Designing an antibody Fv against Homeodomain-only protein

The target is Homeodomain-only protein from Euechinoidea.

Target sequence: MSSSGTQETPASSSPSGVAITAQQEKVLEQEFKQEKNWDDITLELVVAECGLCEKDVEKWYSWRKNEWRRTEGLRIGSGSLTDM

Starting Fv, numbered sequentially along each chain: VH: DVQLQESGPSLVKPSQTLSLTCSVTGDSVSNEFWSWIRKFPGNRLEYMGYVTPKGVTNYNPSLKSRISITRDTSKNQYYLDLNSVTTEDTATYYCANFLGVYWGQGTLVTVSA VL: DIVLTQSPATLSVTPGNSVSLSCRASQSILERLHWYQQKSHESPRLLIKYASLSESGIPSRFSGSGSGTDFTLSINSVETEDFGMYFCQQRSNFPYTFGGGTKLEIK

Here is the predicted structure of the unmutated complex.
């Protein structure tokens, strides 16, 4: 077993369908952890911060918010439904 | 490359309005979030507020009744107005983009009688 | 307002040695902490964003770590140009407050 050199991880397809780097994903995830409901101001800031185009950020956000909603539904759905 | 430059008076009397200009080159003032930050004697930094690309502002509550941040897209400038200043407003004032990547050189404003 | 406490207030170091600067938040800020350097008569320079992401053009000897309330800026093999003030800033809750700074000076 050996490790050699340091290479920046290339952007890869994710479940969101958006090719993003590890650094870009960290920015996106930190913004989502802070606030689940992105207004236009937040969206514009995230676009500027991570260097993705607006459409890619919107696509990631839509996927991520749907994943978060599904996870909340699974956690709660053991006995009840939640409102939207 | 984006460059920011503060301009305005270096001396303001108490009760007056401190008015500063930030001149932006290398980007349109309407394309970015722009901030004012000040540094007091003793190295304490205070985030004063910002203006969005759509002209929406957010101000530090400690300044809310005294502060105004505005823009003039035709001159590619944005402005700070701070009303009713006291000697406690003596500081070096910086314009900066919201992300904190680009800063002006700072301008010392002294408030004294 | 979230209070950031930086320690030590002053750190004396011989060039070539490594140092760590501390920033502690009064409540969890996730990883929404940025580090700035400010040398005498200069504007702040963004070094690290989101606790650990290096800004473009920052030397690799600067690194950041931490989450929640405890954060560290590390400088490996301090160079003479590194002396100056270091500030942390939280970007979790407006107003985006700064720490009181750590002065890095030559020993």
């Amino acid at each position: 077993m050996s490790s050699s050199g340091t290479q920046e991880t290339p952007a890869s397809s994710s479940p969101s369908g958006v090719a993003i780097t590890a650094q870009q994903e960290k920015v996106l995830e930190q913004e989502f952890k802070q606030e689940k409901n992105w207004d236009d101001i937040t969206l514009e800031l995230v676009v500027a911060e991570c260097g993705l185009c607006e459409k890619d950020v919107e696509k990631w956000y839509s996927w991520r918010k749907n994943e978060w909603r599904r996870t909340e539904g699974l956690r709660i759905g053991s006995g009840s439904l939640t409102d939207m | 490359d984006v460059q920011l430059q503060e301009s305005g008076p270096s001396l303001v009397k108490p009760s007056q309005t401190l008015s500063l200009t930030c001149s932006v080159t290398g980007d349109s003032v309407s394309n970015e979030f722009w901030s004012w930050i000040r540094k007091f004697p003793g190295n304490r930094l205070e985030y004063m507020g910002y203006v969005t690309p759509k002209g929406v502002t957010n101000y530090n509550p400690s300044l809310k009744s005294r502060i105004s941040i505005t823009r003039d897209t035709s001159k590619n400038q944005y402005y700070l107005d701070l009303n009713s200043v006291t000697t406690e407003d003596t500081a070096t004032y910086y314009c900066a983009n919201f992300l904190g990547v680009y800063w002006g050189q700072g301008t010392l404003v002294t408030v004294s009688a | 307002d979230i209070v950031l406490t930086q320690s030590p207030a002053t750190l004396s170091v011989t060039p070539g040695n490594s140092v760590s600067l501390s920033c502690r938040a009064s409540q969890s800020i996730l990883e929404r902490l940025h580090w700035y350097q400010q040398k005498s008569h200069e504007s702040p320079r963004l070094l690290i964003k989101y606790a650990s992401l290096s800004e473009s053009g920052i030397p690799s000897r600067f690194s950041g770590s931490g989450s929640g309330t405890d954060f560290t800026l590390s400088i490996n093999s301090v160079e003479t140009e590194d002396f100056g003030m270091y500030f942390c800033q939280q970007r979790s809750n407006f107003p985006y407050t700064f720490g009181g700074g750590t002065k890095l000076e030559i020993k």

All structures and binding effects described here come from computational prediction, not laboratory measurement.

Mutant 1. Under heavy-chain p.Leu99Phe with light-chain p.Leu30Thr and p.Ser52Arg, interaction with the target is predicted to be strongly disfavoured. In the starting design, heavy-chain Leu99 rests against target Ala48 and Glu49, light-chain Leu30 lies along target Lys33 and Gln34, and light-chain Ser52 hydrogen-bonds to target Lys26. The mutant cannot be placed reliably, so its contacts are unknown. Crowding by phenylalanine or repulsion between arginine and Lys26 could contribute. The starting design stays.

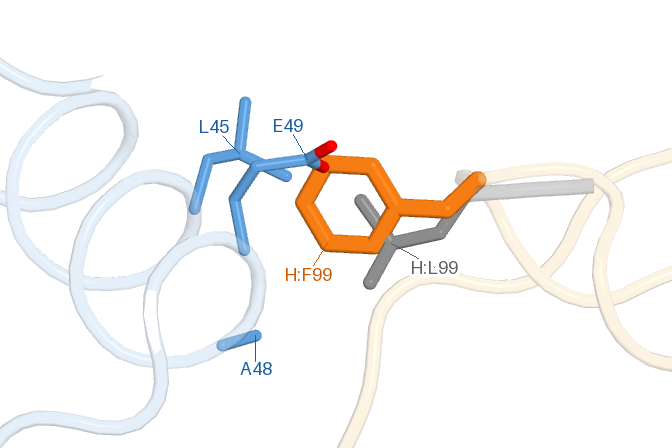
Heavy-chain p.Leu99Phe overlaid on the earlier pose near target Leu45, Ala48 and Glu49, with the old side chain gray, the new one orange and target residues blue. Only one of the repeated predictions is pictured each time, with dashes for its possible hydrogen bonds; the text follows the consensus of the predictions, so the two can differ.

Mutant 2. With heavy-chain p.Phe98Tyr and light-chain p.Pro95Thr in place, the binder is predicted to bind better than the starting design. In CDR-H3, tyrosine keeps the aromatic ring against target Leu45, while CDR-L3 position 95 has no stable contact before or after. Light-chain Arg32 gains a hydrogen bond to target Gln34 as light-chain Ser92 loses its own. These shifts do not reveal which mutation helps. Both are carried forward in the best design so far.

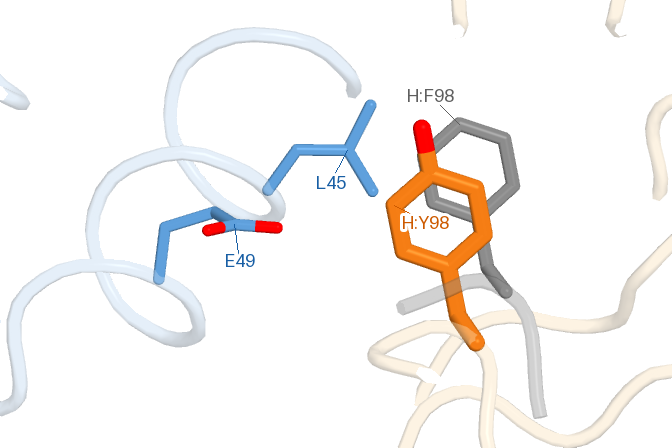
Heavy-chain p.Phe98Tyr with target Leu45 and Glu49.

Mutant 3. The complex bearing heavy-chain p.Leu99Asn with light-chain p.Leu30Asp and p.Ser52Asp is predicted to be far looser than with the best design so far. Heavy-chain Asn99 trades leucine's packing against target Ala48 and Glu49 for a hydrogen bond to the Ala48 backbone. Light-chain Asp30 keeps target Lys33 but loses Gln34, and light-chain Asp52 forms a salt bridge with target Lys26. The new polar bonds apparently do not repay the lost nonpolar contact, and none of the mutations is kept.

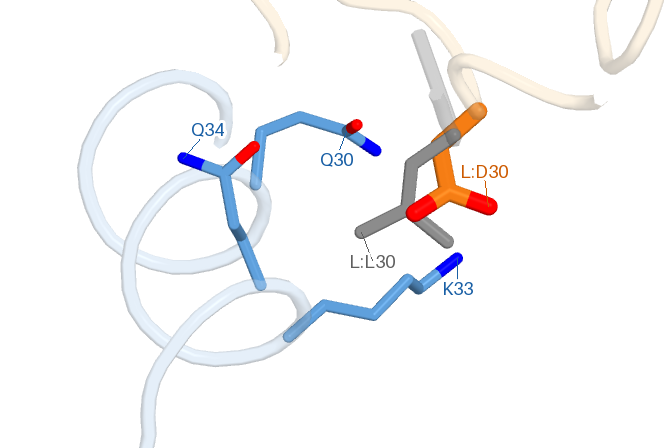
Light-chain p.Leu30Asp with target Gln30, Lys33 and Gln34.

Mutant 4. Here is the takeaway for heavy-chain p.Phe33Val and p.Tyr98Phe: predicted binding holds roughly steady. In CDR-H1, the smaller Val33 retains target Leu45 and Ala48 but gives up Glu44, which heavy-chain Thr52 now touches. Heavy-chain Phe98 extends its contact from target Leu45 to Ala48 and Glu49. Neighbours seem able to cover for the missing ring at position 33, but the best design so far is unchanged.

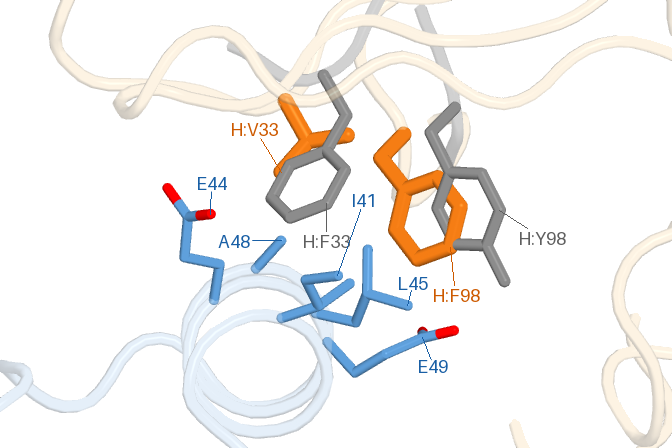
Heavy-chain p.Phe33Val and p.Tyr98Phe with target Ile41, Glu44, Leu45, Ala48 and Glu49.

Mutant 5. Once light-chain p.Leu30Asp and p.Ser52Asp are in the sequence, predicted affinity is about the same. The aspartates form salt bridges with target Lys33 and Lys26, respectively, but light-chain Arg32 loses its bridge to target Glu31, perhaps offsetting them. The pair is not adopted. This is mutant 3 without heavy-chain p.Leu99Asn, so that mutation accounts for the large drop there, probably because leucine covers target Ala48 and Glu49 better.

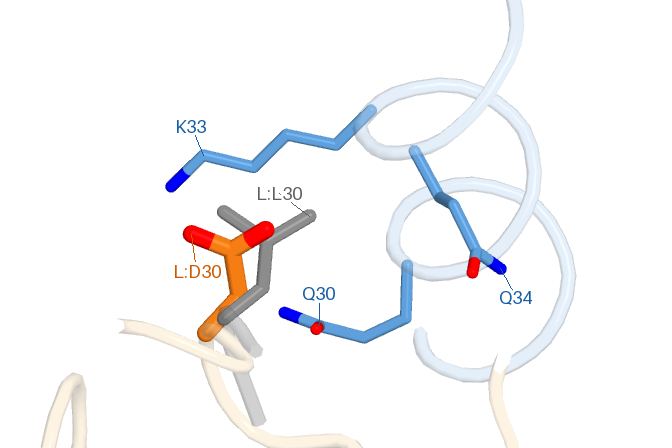
Light-chain p.Leu30Asp beside target Gln30, Lys33 and Gln34.

Mutant 6. Under heavy-chain p.Tyr98Phe and light-chain p.Asn93Arg, the modelled interaction is strongly disfavoured, and both are dropped. Heavy-chain position 98 still meets target Leu45, and neither residue at light-chain position 93 holds a stable contact. Nearby, light-chain Arg32 loses its hydrogen bond to target Gln34. Phenylalanine is tolerated in mutant 4, which casts suspicion on the new arginine, but the contacts do not explain so large a fall.

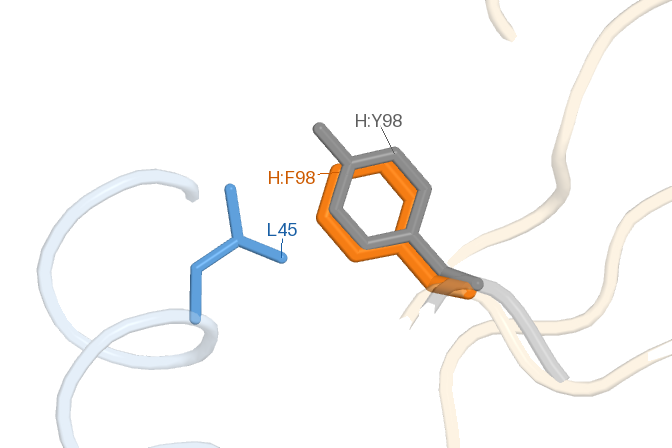
Heavy-chain p.Tyr98Phe at target Leu45, with the old binder overlaid on the new pose.

Mutant 7. With heavy-chain p.Phe33Val and p.Val56Arg plus light-chain p.Ser52Asp in place, the binder is expected to bind better. Heavy-chain Val33 again keeps target Leu45 and Ala48. In CDR-H2, Val56 touches only target Ile41, whereas Arg56 keeps that contact and adds salt bridges to Asp40 and Glu44. Light-chain Asp52 turns the hydrogen bond with target Lys26 into a salt bridge, and heavy-chain Tyr50 and Thr52 gain packing on the target. Matched charges and closer packing may both help, though no single mutation can be credited. All three enter the best design so far.

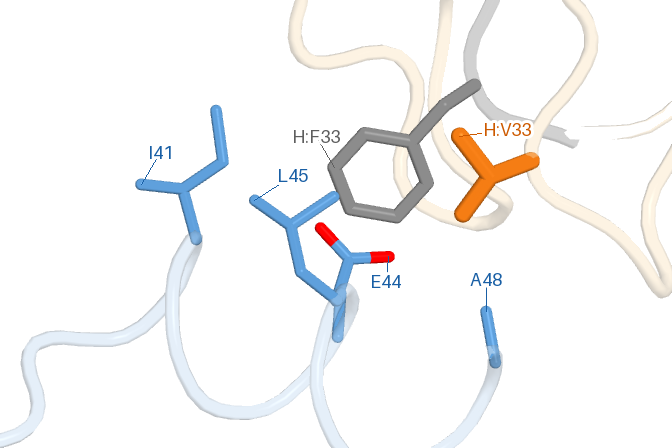
Heavy-chain p.Phe33Val with target Ile41, Glu44, Leu45 and Ala48.

Mutant 8. The complex bearing heavy-chain p.Arg56Lys and light-chain p.Leu53Ile is computed to be about as tight as with the best design so far. Heavy-chain Lys56 keeps target Ile41 but loses the bridges to Asp40 and Glu44, suggesting that they are dispensable. In CDR-L2, isoleucine lies against target Gln23 and Lys26 just as the similarly sized leucine does. Neither mutation is retained.

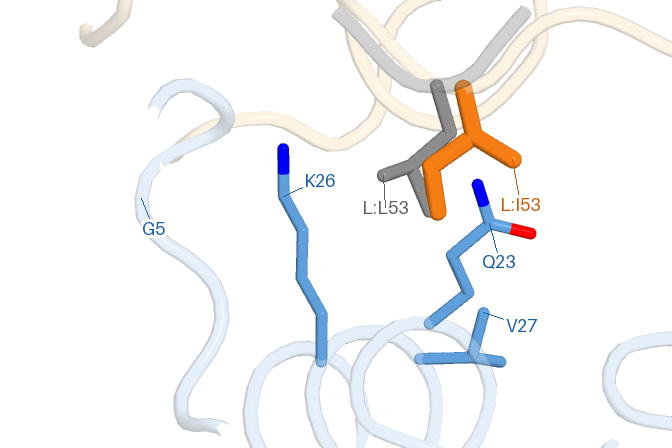
Light-chain p.Leu53Ile with target Gln23, Lys26 and Val27.

Mutant 9. The takeaway for heavy-chain p.Thr52Lys and light-chain p.Glu31Ser is that predicted binding deteriorates sharply. Beforehand, heavy-chain Thr52 fits against target Ile41 and hydrogen-bonds to Glu44, while light-chain Glu31 bridges to target Lys26 and contacts Gln30. No dependable pose emerges for the mutant. Lysine may be too long for threonine's space, and serine cannot make the salt bridge. Both are discarded.

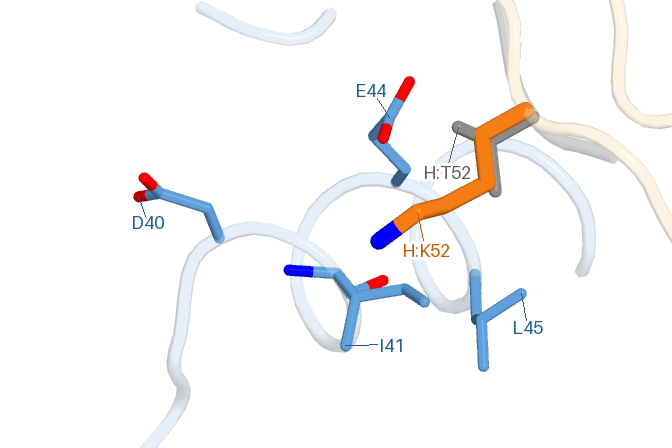
Heavy-chain p.Thr52Lys overlaid on the earlier pose near target Asp40, Ile41, Glu44 and Leu45.

Mutant 10. Once heavy-chain p.Thr52Asp and light-chain p.Tyr50Met and p.Ser54Trp are in the sequence, expected affinity is much lower. Heavy-chain Asp52 loses target Ile41 and only grazes Glu44, plausibly through like-charge repulsion. Light-chain Met50 keeps target Lys26, Val27 and Gln30, but lacks tyrosine's hydroxyl and loses the hydrogen bonds to Glu31 and Glu49. Light-chain position 54 remains marginal to target Gln23. Either loss could matter, and the set is rejected.

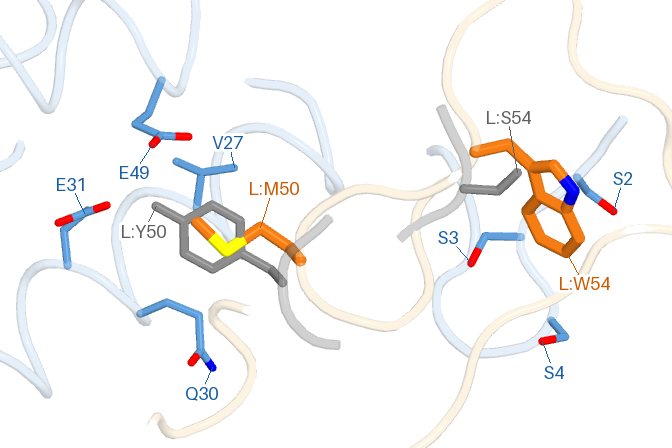
Light-chain p.Tyr50Met and p.Ser54Trp with target Ser2, Ser3, Ser4, Val27, Gln30, Glu31 and Glu49.

Mutant 11. Under heavy-chain p.Val33Thr with light-chain p.Leu53Gly and p.Tyr96Trp, the interaction is predicted to be disfavoured. The more polar heavy-chain Thr33 loses target Leu45 and only brushes Ala48. Light-chain Gly53 has no side chain to lay against target Gln23 and Lys26, and light-chain Trp96 loses tyrosine's faint contact with target Leu45. Thinner nonpolar packing is a likely cause, and the mutations are left behind.

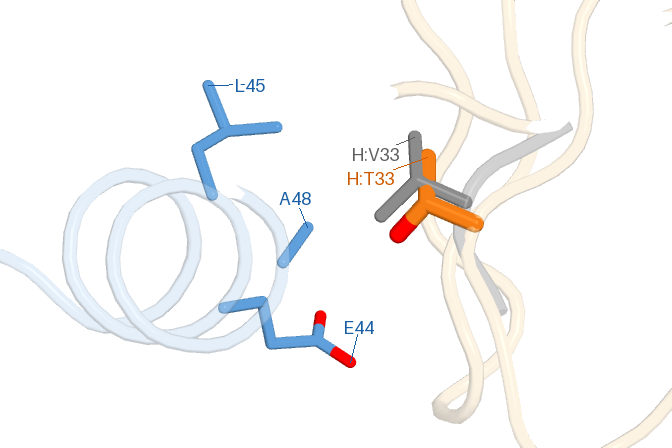
Heavy-chain p.Val33Thr with target Glu44, Leu45 and Ala48.

Mutant 12. With heavy-chain p.Lys54Arg and light-chain p.Asp52Ser in place, the binder is predicted to bind about the same. Heavy-chain Arg54 preserves lysine's contacts with target Glu44 and Glu54 and adds a salt bridge to Glu44. Light-chain Ser52 returns to a hydrogen bond with target Lys26. Either both exchanges matter little or they cancel, and the best design so far stands.

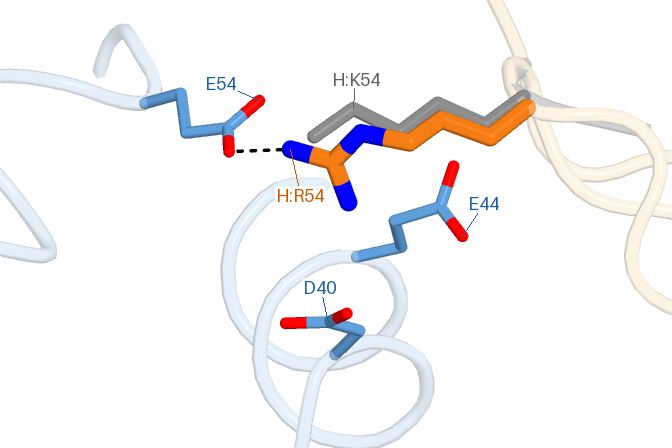
Heavy-chain p.Lys54Arg with target Asp40, Glu44 and Glu54.

Mutant 13. The complex bearing heavy-chain p.Thr52Ile with light-chain p.Leu53Ile and p.Arg91Thr is modelled as much looser than with the best design so far. Heavy-chain Ile52 still touches target Ile41 and Glu44 but cannot hydrogen-bond through its side chain. Light-chain Thr91 loses arginine's salt bridge to target Glu49. Light-chain Ile53 keeps its contacts and is tolerated in mutant 8, so the lost polar bonds are the likelier causes. Nothing is carried forward.

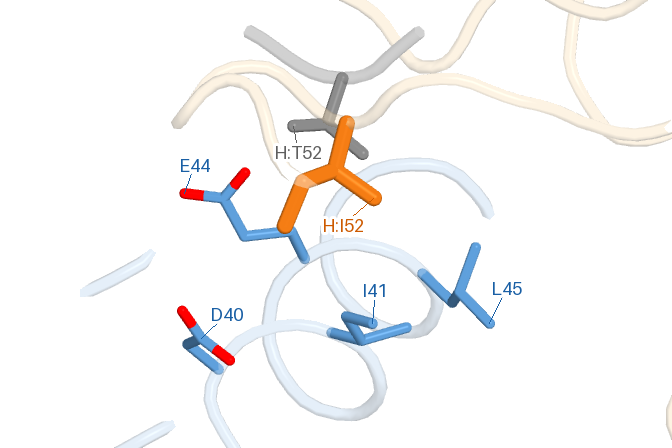
Heavy-chain p.Thr52Ile with target Asp40, Ile41, Glu44 and Leu45.

Mutant 14. For heavy-chain p.Arg56Ser and light-chain p.Asp52Ser, the takeaway is that computed binding holds about steady. Heavy-chain Ser56 touches only target Ile41, and light-chain Ser52 hydrogen-bonds to target Lys26. Both positions give up their salt bridges at little apparent cost, so those bridges alone are unlikely to explain the gain in mutant 7. The best design so far remains.

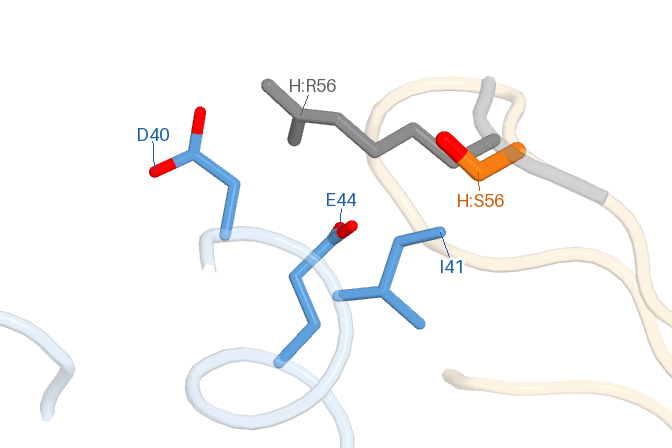
Heavy-chain p.Arg56Ser with target Asp40, Ile41 and Glu44.

Mutant 15. Once light-chain p.Glu31Arg, p.Tyr50Asn and p.Ser92Tyr are in the sequence, predicted affinity is far lower. Arg31 reverses the charge facing target Lys26, loses that bridge and scarcely reaches Gln30. Asn50 hydrogen-bonds to target Gln30 and Glu49 but gives up the ring's broad packing, including on Val27. Tyr92 gains contact with target Gln34, apparently too little to compensate. These mutations are not kept.

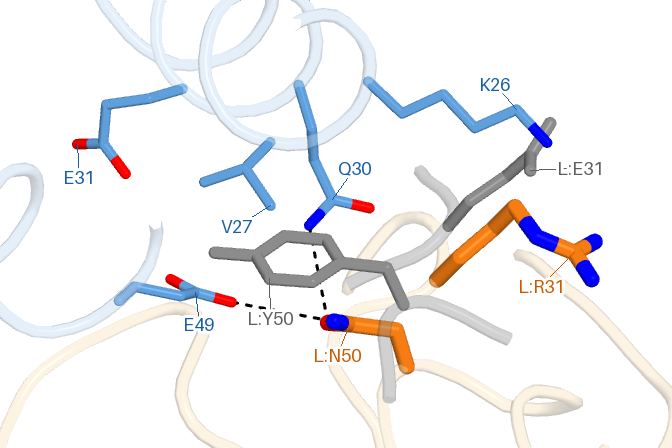
Light-chain p.Tyr50Asn and p.Glu31Arg with target Lys26, Val27, Gln30, Glu31 and Glu49.

The overall best is mutant 7, which has a confidently modelled interface and is predicted to bind far better than the starting design. It carries heavy-chain p.Phe33Val, p.Val56Arg and p.Phe98Tyr with light-chain p.Ser52Asp and p.Pro95Thr.

Final sequence: VH: DVQLQESGPSLVKPSQTLSLTCSVTGDSVSNEVWSWIRKFPGNRLEYMGYVTPKGRTNYNPSLKSRISITRDTSKNQYYLDLNSVTTEDTATYYCANYLGVYWGQGTLVTVSA VL: DIVLTQSPATLSVTPGNSVSLSCRASQSILERLHWYQQKSHESPRLLIKYADLSESGIPSRFSGSGSGTDFTLSINSVETEDFGMYFCQQRSNFTYTFGGGTKLEIK

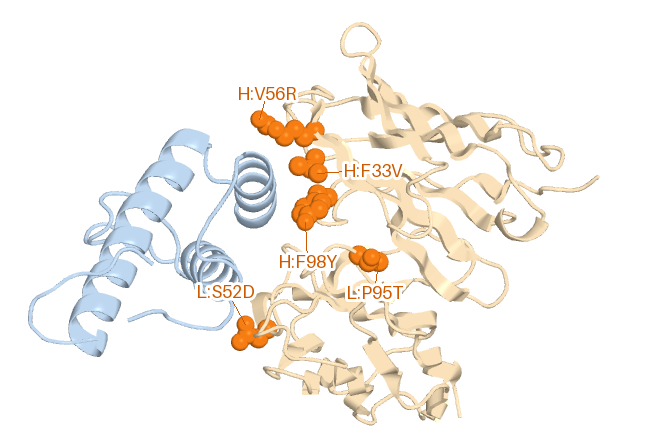
The final complex, with the target pale blue, the binder pale orange and side chains that differ from the start as orange spheres.

Over the helical patch formed by target Ile41, Leu45 and Ala48, the predictions favour nonpolar cover from the heavy chain: valine at 33, an aromatic ring at 98 and, most clearly, leucine at 99. Heavy-chain position 52 appears to suit threonine, which both packs and hydrogen-bonds to target Glu44. Heavy-chain position 54 accepts lysine or arginine, while 56 tolerates arginine, lysine or serine.

On the light chain, the predictions favour Tyr50 spanning target Val27, Gln30, Glu31 and Glu49, with Arg32 facing target Glu31 and Arg91 facing target Glu49. Target Lys26 is best met by light-chain Glu31, aspartate or serine at 52, and leucine or isoleucine at 53. Most of these preferences are inferred from combined mutations. The predictions argue against like charges facing each other, against replacing heavy-chain Thr52 or light-chain Tyr50, and against trading established packing for an extra polar bond.